Designing a minibinder against the ribonuclease VapC

The target is VapC from Nocardia, a member of a family of ribonucleases known as the toxins of bacterial toxin-antitoxin systems.

Target sequence, which may be one domain of the protein: MLILDTNVIAAAMVPEKNPVVAAWLATLPGFYTTSITVMEVAKGVYPMAAGRKRDTLMAASDAVFAPLVQADRILNFDYSAAFCYAYLMAKRPKPSAGEVTDAQIAAIALAHDAVLVTQNVKDFVGRGVRVFDPSTGTEH

Starting design, a helical minibinder of 76 residues: MSELRRFFEAAAANGNLLFALAIIVYYVYENDPDDDDDDFDPREAAEELLDAVDNDDGPLRDSLRSHLEAILAILQ

The predicted pose of the binder on its target:
């Protein structure tokens, strides 16, 4: 089970901006993501001014997420993930907003015994979640 | 644009029909009409992908078909 973080999902939406990750995505038979990633993408797109760029990102996000929803491949921050999050963050008093969202994604991955796919390996290594960097092709 | 064609062909060949759809959608909304040396034809790609989707028994089939039919309507 491969869970793509937000930056990797962005490469599916805008493949020309991330050609290394897009090339790797093209080798996969399929993937998962999280409701946290859905939130992060929607939070970035909804406030944009009306125009071609917003329309492109709205259409791209719908094309990625709607099939995943139908296939039950958007994983929720549920009861098990909540305990995984509490465990991961037990010694992190006052995390930044970015640290909170990263830890929520890692907690979902840990709860599913999944591999988290990210280009930001440093944010996740040593936390008990398996991490894969598509830009280097290595698991940590 | 030849990168999009390569990505589409690889995704379709690997059975990643979702990413193949995402590539078509991106092209249709971002297409620069001045890019004449691009050999990516979005209508042809959408028709090819629709054939692959129609042979797919997976949970993605109906959502992918619905998106592809909407894309083909836009491209008329």
């Amino acid at each position: 089970m491969l869970i793509l973080d937000t930056n990797v999902i962005a490469a599916a939406m805008v493949p020309e901006k991330n050609p290394v990750v897009a090339a790797w995505l093209a080798t996969l038979p399929g993937f998962y993501t999280t409701s946290i990633t859905v939130m992060e993408v929607a939070k970035g797109v909804y406030p944009m001014a009306a125009g071609r760029k917003r329309d492109t990102l709205m259409a791209a996000s719908d094309a990625v997420f709607a099939p995943l929803v139908q296939a039950d491949r958007i994983l929720n921050f549920d009861y098990s993930a909540a305990f995984c999050y509490a465990y991961l963050m037990a010694k992190r008093p006052k995390p930044s907003a970015g640290e909170v969202t990263d830890a929520q994604i890692a907690a979902i991955a840990l709860a599913h015994d999944a591999v988290l796919v990210t280009q930001n390996v440093k944010d996740f290594v040593g936390r008990g979640v398996r991490v894969f960097d598509p830009s280097t092709g290595t698991e940590h | 644009m030849s990168e999009l064609r390569r990505f589409f062909e690889a995704a379709a060949a690997n059975g990643n029909l979702l990413f193949a759809l995402a590539i078509i959608v991106y092209y249709v909304y971002e297409n620069d009409p001045d890019d004449d040396d691009d050999d990516f034809d979005p209508r042809e790609a959408a028709e090819e992908l629709l054939d692959a989707v129609d042979n797919d028994d997976g949970p993605l089939r109906d959502s992918l078909r619905s998106h592809l039919e909407a894309i083909l309507a836009i491209l008329q």

The site is mostly helical. One side of it runs from the target's A12 to T27 and continues into a loop ending at F31, and the other runs from R52 to R73. The binder meets it with its first, second and fourth helices and nearby loops.

All structures here are computed, and every verdict on binding is a prediction from the modeled interface, not a measurement. Each variant makes one substitution in the working design, the best so far, and is compared with it.

1. What does A to V at position 22, in the binder's second helix, do? It is predicted to strengthen binding. The alanine only grazes the target's A12 and V64, whereas valine rests against A63 and V64. The binder's Y29 gives up a backbone hydrogen bond to the target's T56, but the better filling of a nonpolar gap appears to outweigh that. The valine enters the working design.

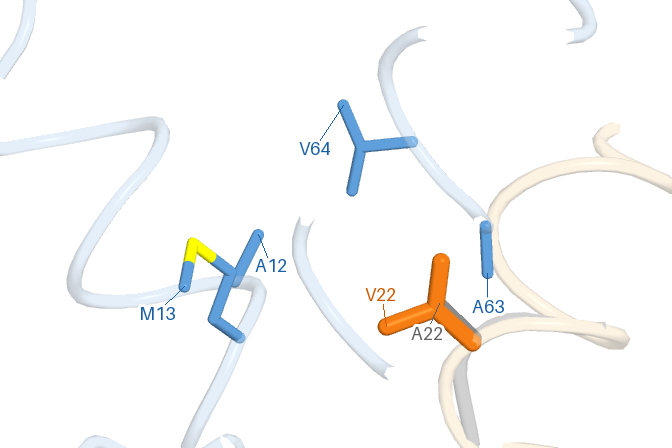
A to V at position 22 beside the target's A12, M13, A63 and V64, with the old side chain gray, the new one orange and target residues blue. The close-ups each come from a single predicted structure, whose polar contacts are dashed; the text follows the consensus of the predictions, so the two can differ.

2. How about Y to A at position 29, farther along that helix? This variant is predicted to weaken binding. Tyrosine lies across the target's D55, T56 and A59. Alanine keeps only T56 from that set, and although its backbone hydrogen-bonds to R52, this evidently does not replace the surface that the ring covers. The tyrosine stays.

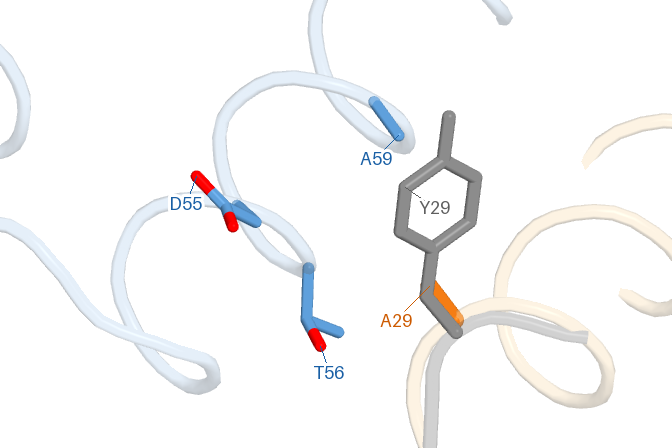
Y to A at position 29, with the target's D55, T56 and A59.

3. What follows from L to F at position 64, in the fourth helix? Binding is predicted to weaken sharply. Leucine and phenylalanine both sit against the target's P67, so the contacts do not explain the drop. The rigid ring may fit poorly in a space that suits leucine, and leucine is kept.

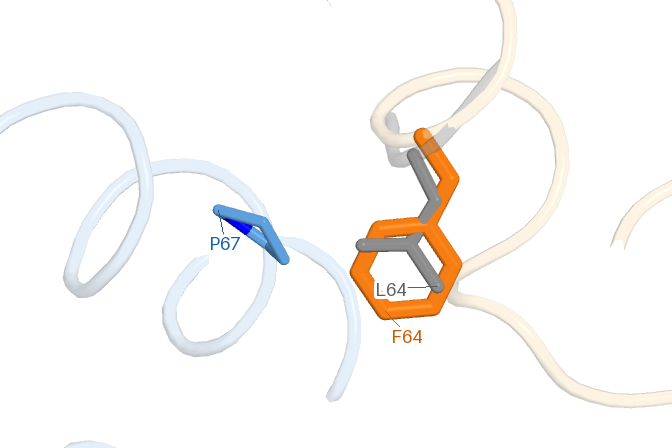
L to F at position 64, with the target's P67.

4. Suppose we make I to Y at position 23, in the second helix? The substitution is predicted to diminish binding greatly. Isoleucine just brushes the target's P15, while tyrosine presses on P15 and A22 and hydrogen-bonds to the backbone of that alanine. The binder's M1 also gains a backbone hydrogen bond to the target's E16.

But look at the neighbors. The binder's F19 leaves the target's P15 and A22 for the target's L4 and F31, and the binder's own L4 loses E16. The tyrosine seems to win its contacts by displacing a well-seated residue, and it is not adopted.

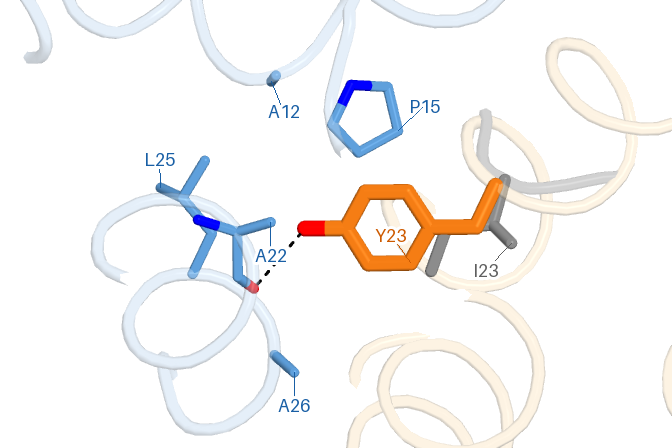
I to Y at position 23, with the target's A12, P15, A22, L25 and A26.

5. What about G to V at position 15, in the loop after the first helix? Here the change is predicted to weaken binding. Either residue makes only glancing contact with the target's P29, so the interface offers no clear cause. Glycine allows backbone angles that branched valine resists, which may matter in this turn. Glycine remains.

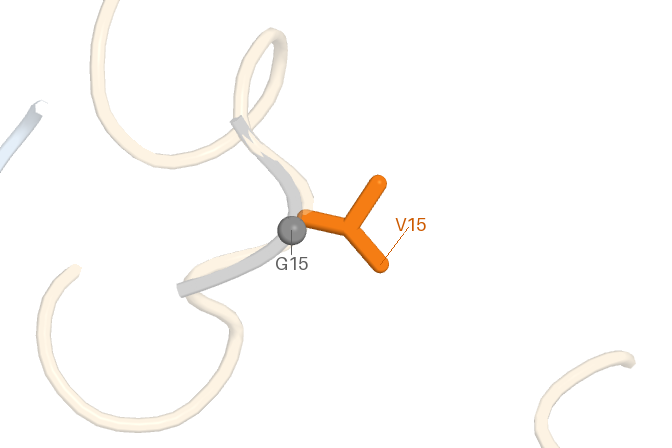
G to V at position 15, with no target residue close enough to be drawn.

6. Where does L to M at position 60, early in the fourth helix, take us? It is predicted to boost binding. Leucine meets the target's P67 and A71, and methionine keeps these while extending to L68 and R73. Its longer, unbranched chain probably follows the surface to places leucine cannot reach. The working design now has M60 as well as V22.

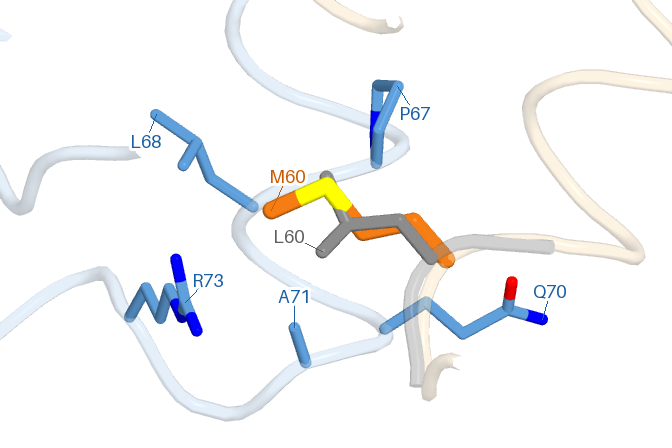
L to M at position 60, with the target's P67, L68, Q70, A71 and R73.

7. What comes of E to I at position 3, near the start of the first helix? Predicted binding is essentially unchanged. Glutamate and isoleucine each only skim the target's E16 and P19. Trading a charge for a nonpolar group seems to matter little when the side chain is so lightly engaged, and the glutamate stays.

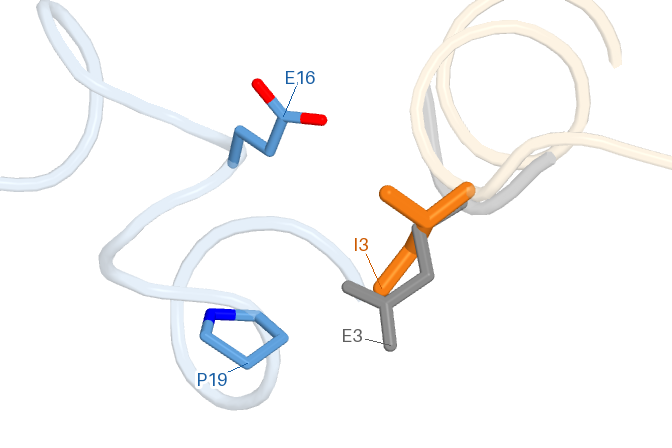
E to I at position 3, with the target's E16 and P19.

8. And D to W at position 32, in the loop after the second helix? This variant is predicted to strengthen binding. Aspartate has only a faint contact with the target's R52, and with tryptophan here the binder's backbone forms a hydrogen bond to it. The ring itself shows no steady packing on the target, so the gain may come from how the loop settles. W32 is carried forward.

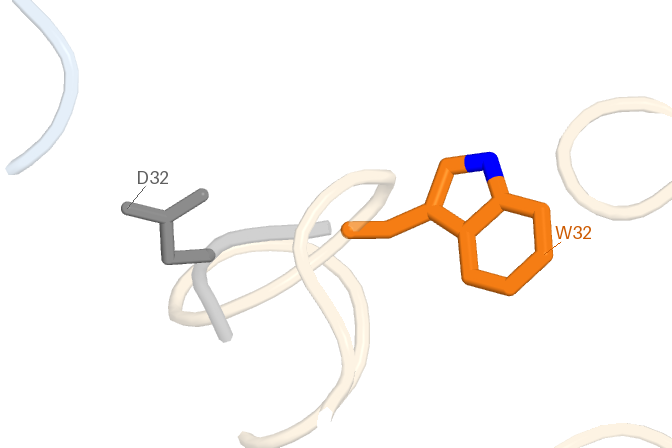
D to W at position 32, with the old binder laid onto the new pose and no target residue close enough to be drawn.

9. How does S to F at position 63, in the fourth helix, fare? It is predicted to diminish binding severely. Serine lies against the target's P67 and Q70, with a backbone hydrogen bond to Q70. Phenylalanine adds contact with A66 but loses that bond. Elsewhere, the binder's L18, M60 and H67 come away from the target's V64, L68 and A63, respectively, which suggests that the ring wedges the surfaces apart. Serine is retained.

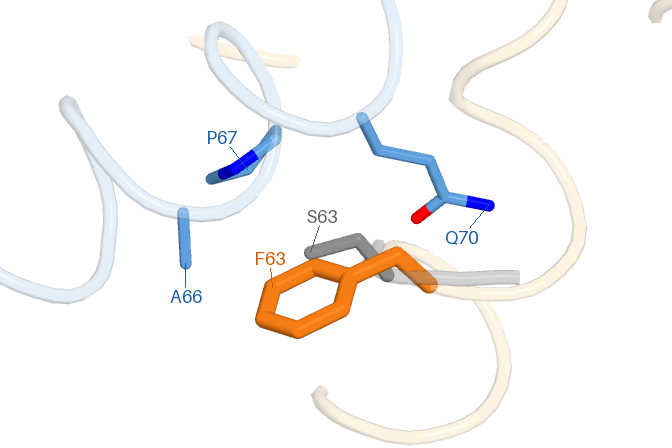
S to F at position 63, with the target's A66, P67 and Q70.

10. What happens with E to S at position 30, at the end of the second helix? The prediction is for about the same binding. The glutamate's backbone hydrogen bond to the target's R52 disappears, and serine only brushes R52 and T56. Meanwhile the binder's D34 forms a salt bridge with R52, so one polar interaction may be standing in for another. The working design keeps E30.

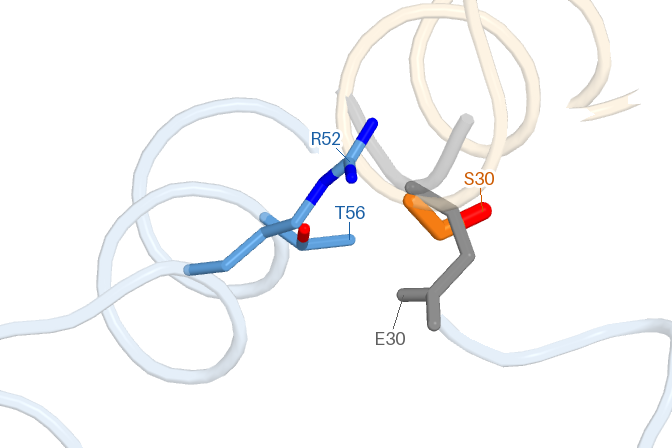
E to S at position 30, with the target's R52 and T56.

11. What is the effect of L to M at position 50, in the third helix? Predicted binding holds roughly level. Neither side chain has a lasting contact with the target. The same exchange that extends the interface at position 60 has no target surface to reach here, and leucine stays.

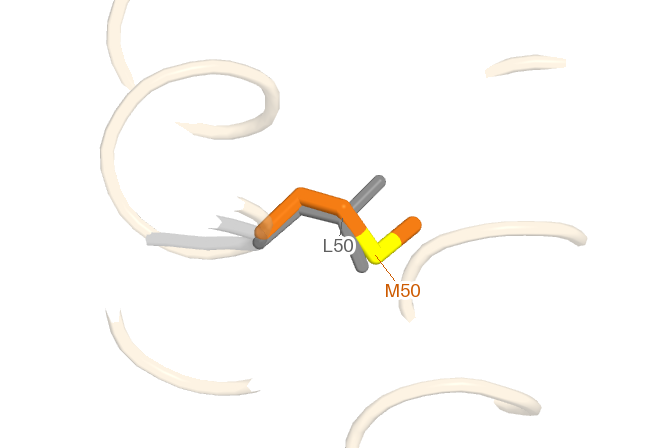
L to M at position 50, with no target residue close enough to be drawn.

12. What if we make V to F at position 25, in the second helix? The substitution is predicted to weaken binding substantially. Phenylalanine meets the same target residues as valine, A59 and A63, while the binder's Y26 loses the target's T56 and its Y29 loses D55. Small alanines let helices approach closely, and a ring between them probably lifts the neighboring residues away. Valine is kept.

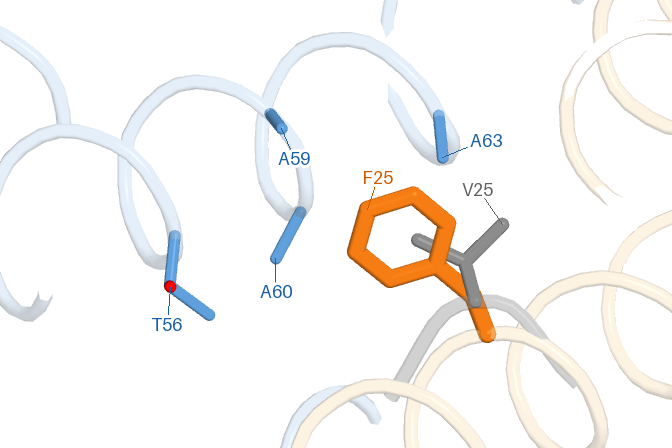
V to F at position 25, with the target's T56, A59, A60 and A63.

13. How does the design respond to N to Y at position 16, in the loop before the second helix? Binding is predicted to weaken drastically. Asparagine hydrogen-bonds to the backbone of the target's L25 and L28 and nestles against L28 and P29. With tyrosine, the model finds no reliable placement for the binder, so its new contacts cannot be read. A compact amide suits exposed backbone groups, and a long aromatic side chain probably cannot reproduce that geometry. N16 stays.

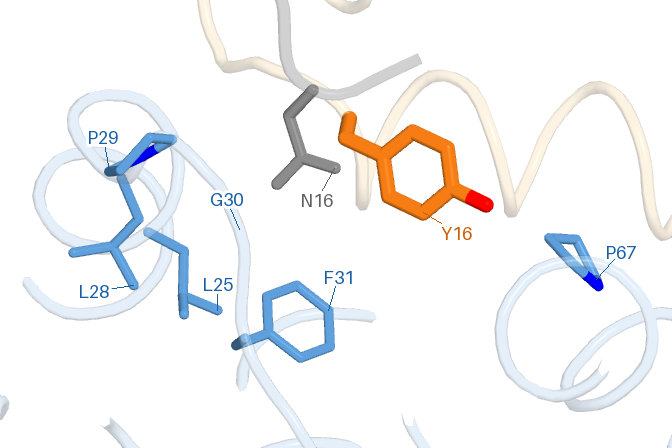
N to Y at position 16, with the target's L25, L28, P29, G30, F31 and P67.

14. What should we expect from L to F at position 21, in the second helix? It is predicted to diminish binding markedly. Both side chains rest on the target's A63, but with phenylalanine present the binder's H67 loses its contact with that same alanine. Crowding where the binder's second and fourth helices meet the target is a plausible cause, and the leucine remains.

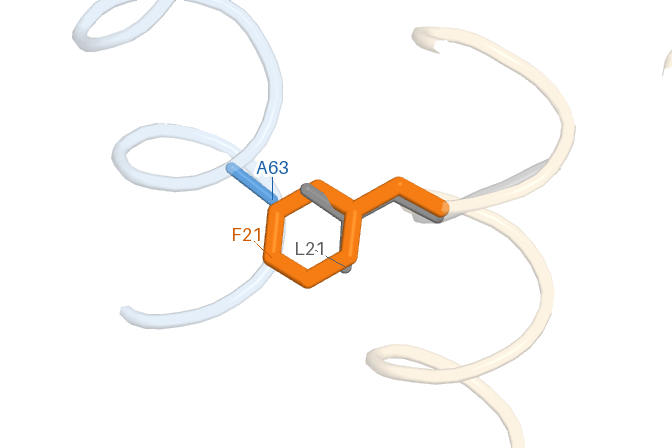
L to F at position 21, with the target's A63.

15. What does F to Y at position 19, in the same helix, bring? Little change in binding is predicted. Phenylalanine sits among the target's A12, P15, A22, L25 and A26. Tyrosine keeps all but P15 and adds a hydrogen bond to the backbone of A12. The binder's I23 picks up the target's P15 and its E30 hydrogen-bonds to T56, while its L18 loses V64. Gains and losses appear to cancel, so the working design keeps F19.

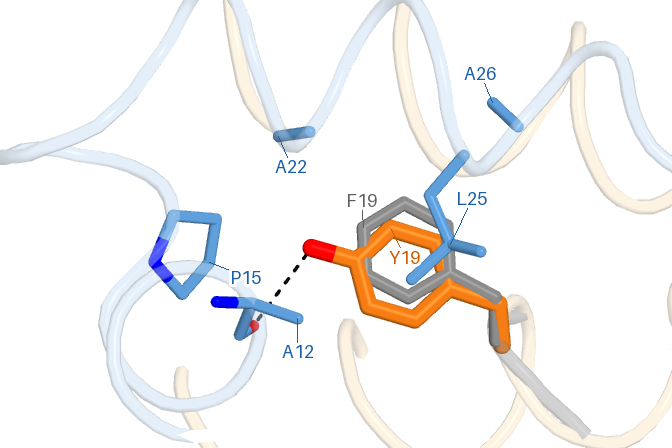
F to Y at position 19, with the target's A12, P15, A22, L25 and A26.

16. And what of A to L at position 11, in the first helix? This variant is predicted to diminish binding. Either residue lies against the target's A26, but the surroundings shift. The binder's N14 moves from the target's T27 to A26, its N16 loses P29, and its L4 loses P15, while its F19 gains the target's L4 and F31. The added bulk seems to nudge the first helix and its loop out of place. Alanine is retained.

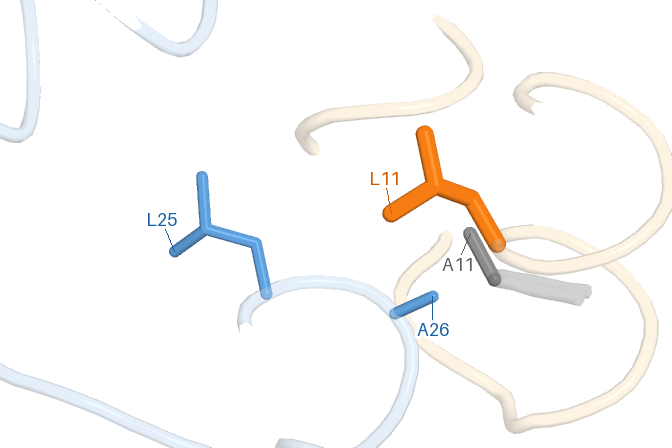
A to L at position 11, with the target's L25 and A26.

17. What does E to R at position 3, in the first helix, do? It is predicted to leave binding much as it is. Glutamate only grazes the target's P19, whereas arginine lies against it and hydrogen-bonds to the backbone of E16. Since isoleucine also makes no clear difference, this position probably lies too near the exposed rim to count for much. E3 stays.

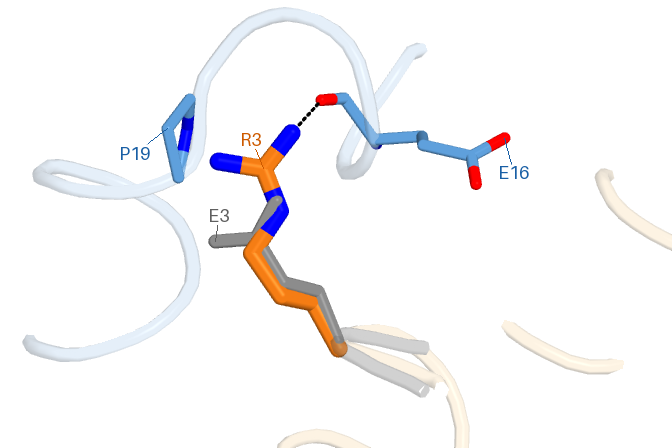
E to R at position 3, with the target's E16 and P19.

18. How about A to W at position 10, also in the first helix? The substitution is predicted to weaken binding greatly. Alanine makes only slight contact with the target's A26, and the tryptophan variant yields no trustworthy model of the complex. Its contacts are therefore unknown, though the large ring may simply lack room. A light contact need not mean an empty pocket, and the alanine stays.

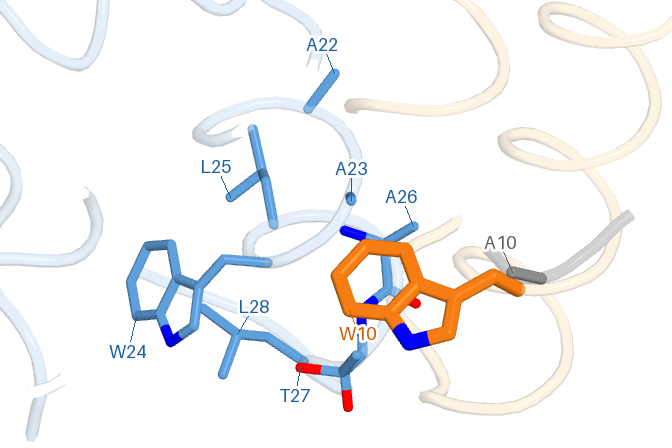
A to W at position 10, with the variant laid onto the earlier design's pose beside the target's residues A22 through L28.

The best design overall carries A to V at position 22, L to M at position 60 and D to W at position 32. It is predicted to bind much more strongly than the starting design, and its interface is modeled with confidence.

Final design: MSELRRFFEAAAANGNLLFALVIIVYYVYENWPDDDDDDFDPREAAEELLDAVDNDDGPMRDSLRSHLEAILAILQ

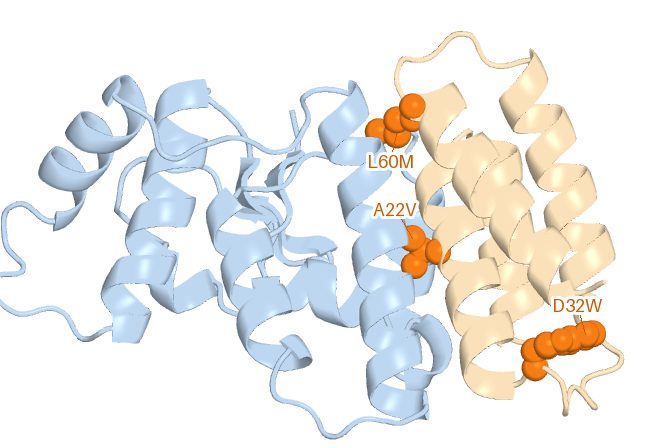
The whole final complex, with the target pale blue, the binder pale orange and the side chains that differ from the start as orange spheres.

So what does this target want? The predictions favor a close, largely nonpolar fit centered on the binder's second helix. There, L18 and an aromatic residue at position 19, either F or Y, cover hydrophobic surface. The aliphatic L21, V22 and V25 lie along the target's A59, A63 and V64, and Y29 spreads over D55, T56 and A59. Around the target's P67, the favored binder residues are a flexible methionine at position 60, a small serine at 63 and leucine at 64. The binder's L4, F7, Y26 and H67 also contribute contacts, though no variant tests them.

At the edges, the predictions favor asparagine at binder position 16 to meet the target's backbone, glycine beside it at 15, and tryptophan at 32, in a loop whose backbone bonds to the target's R52. Positions 3, 30 and 50 tolerate the substitutions tried.

What they chiefly disfavor is bulk where the fit is already close: the aromatic residues tried at positions 10, 16, 21, 23, 25, 63 and 64, and leucine at 11. Cutting Y29 down to alanine is also predicted to cost binding. The best prospects are side chains that reach a little more of the target while leaving their neighbors seated.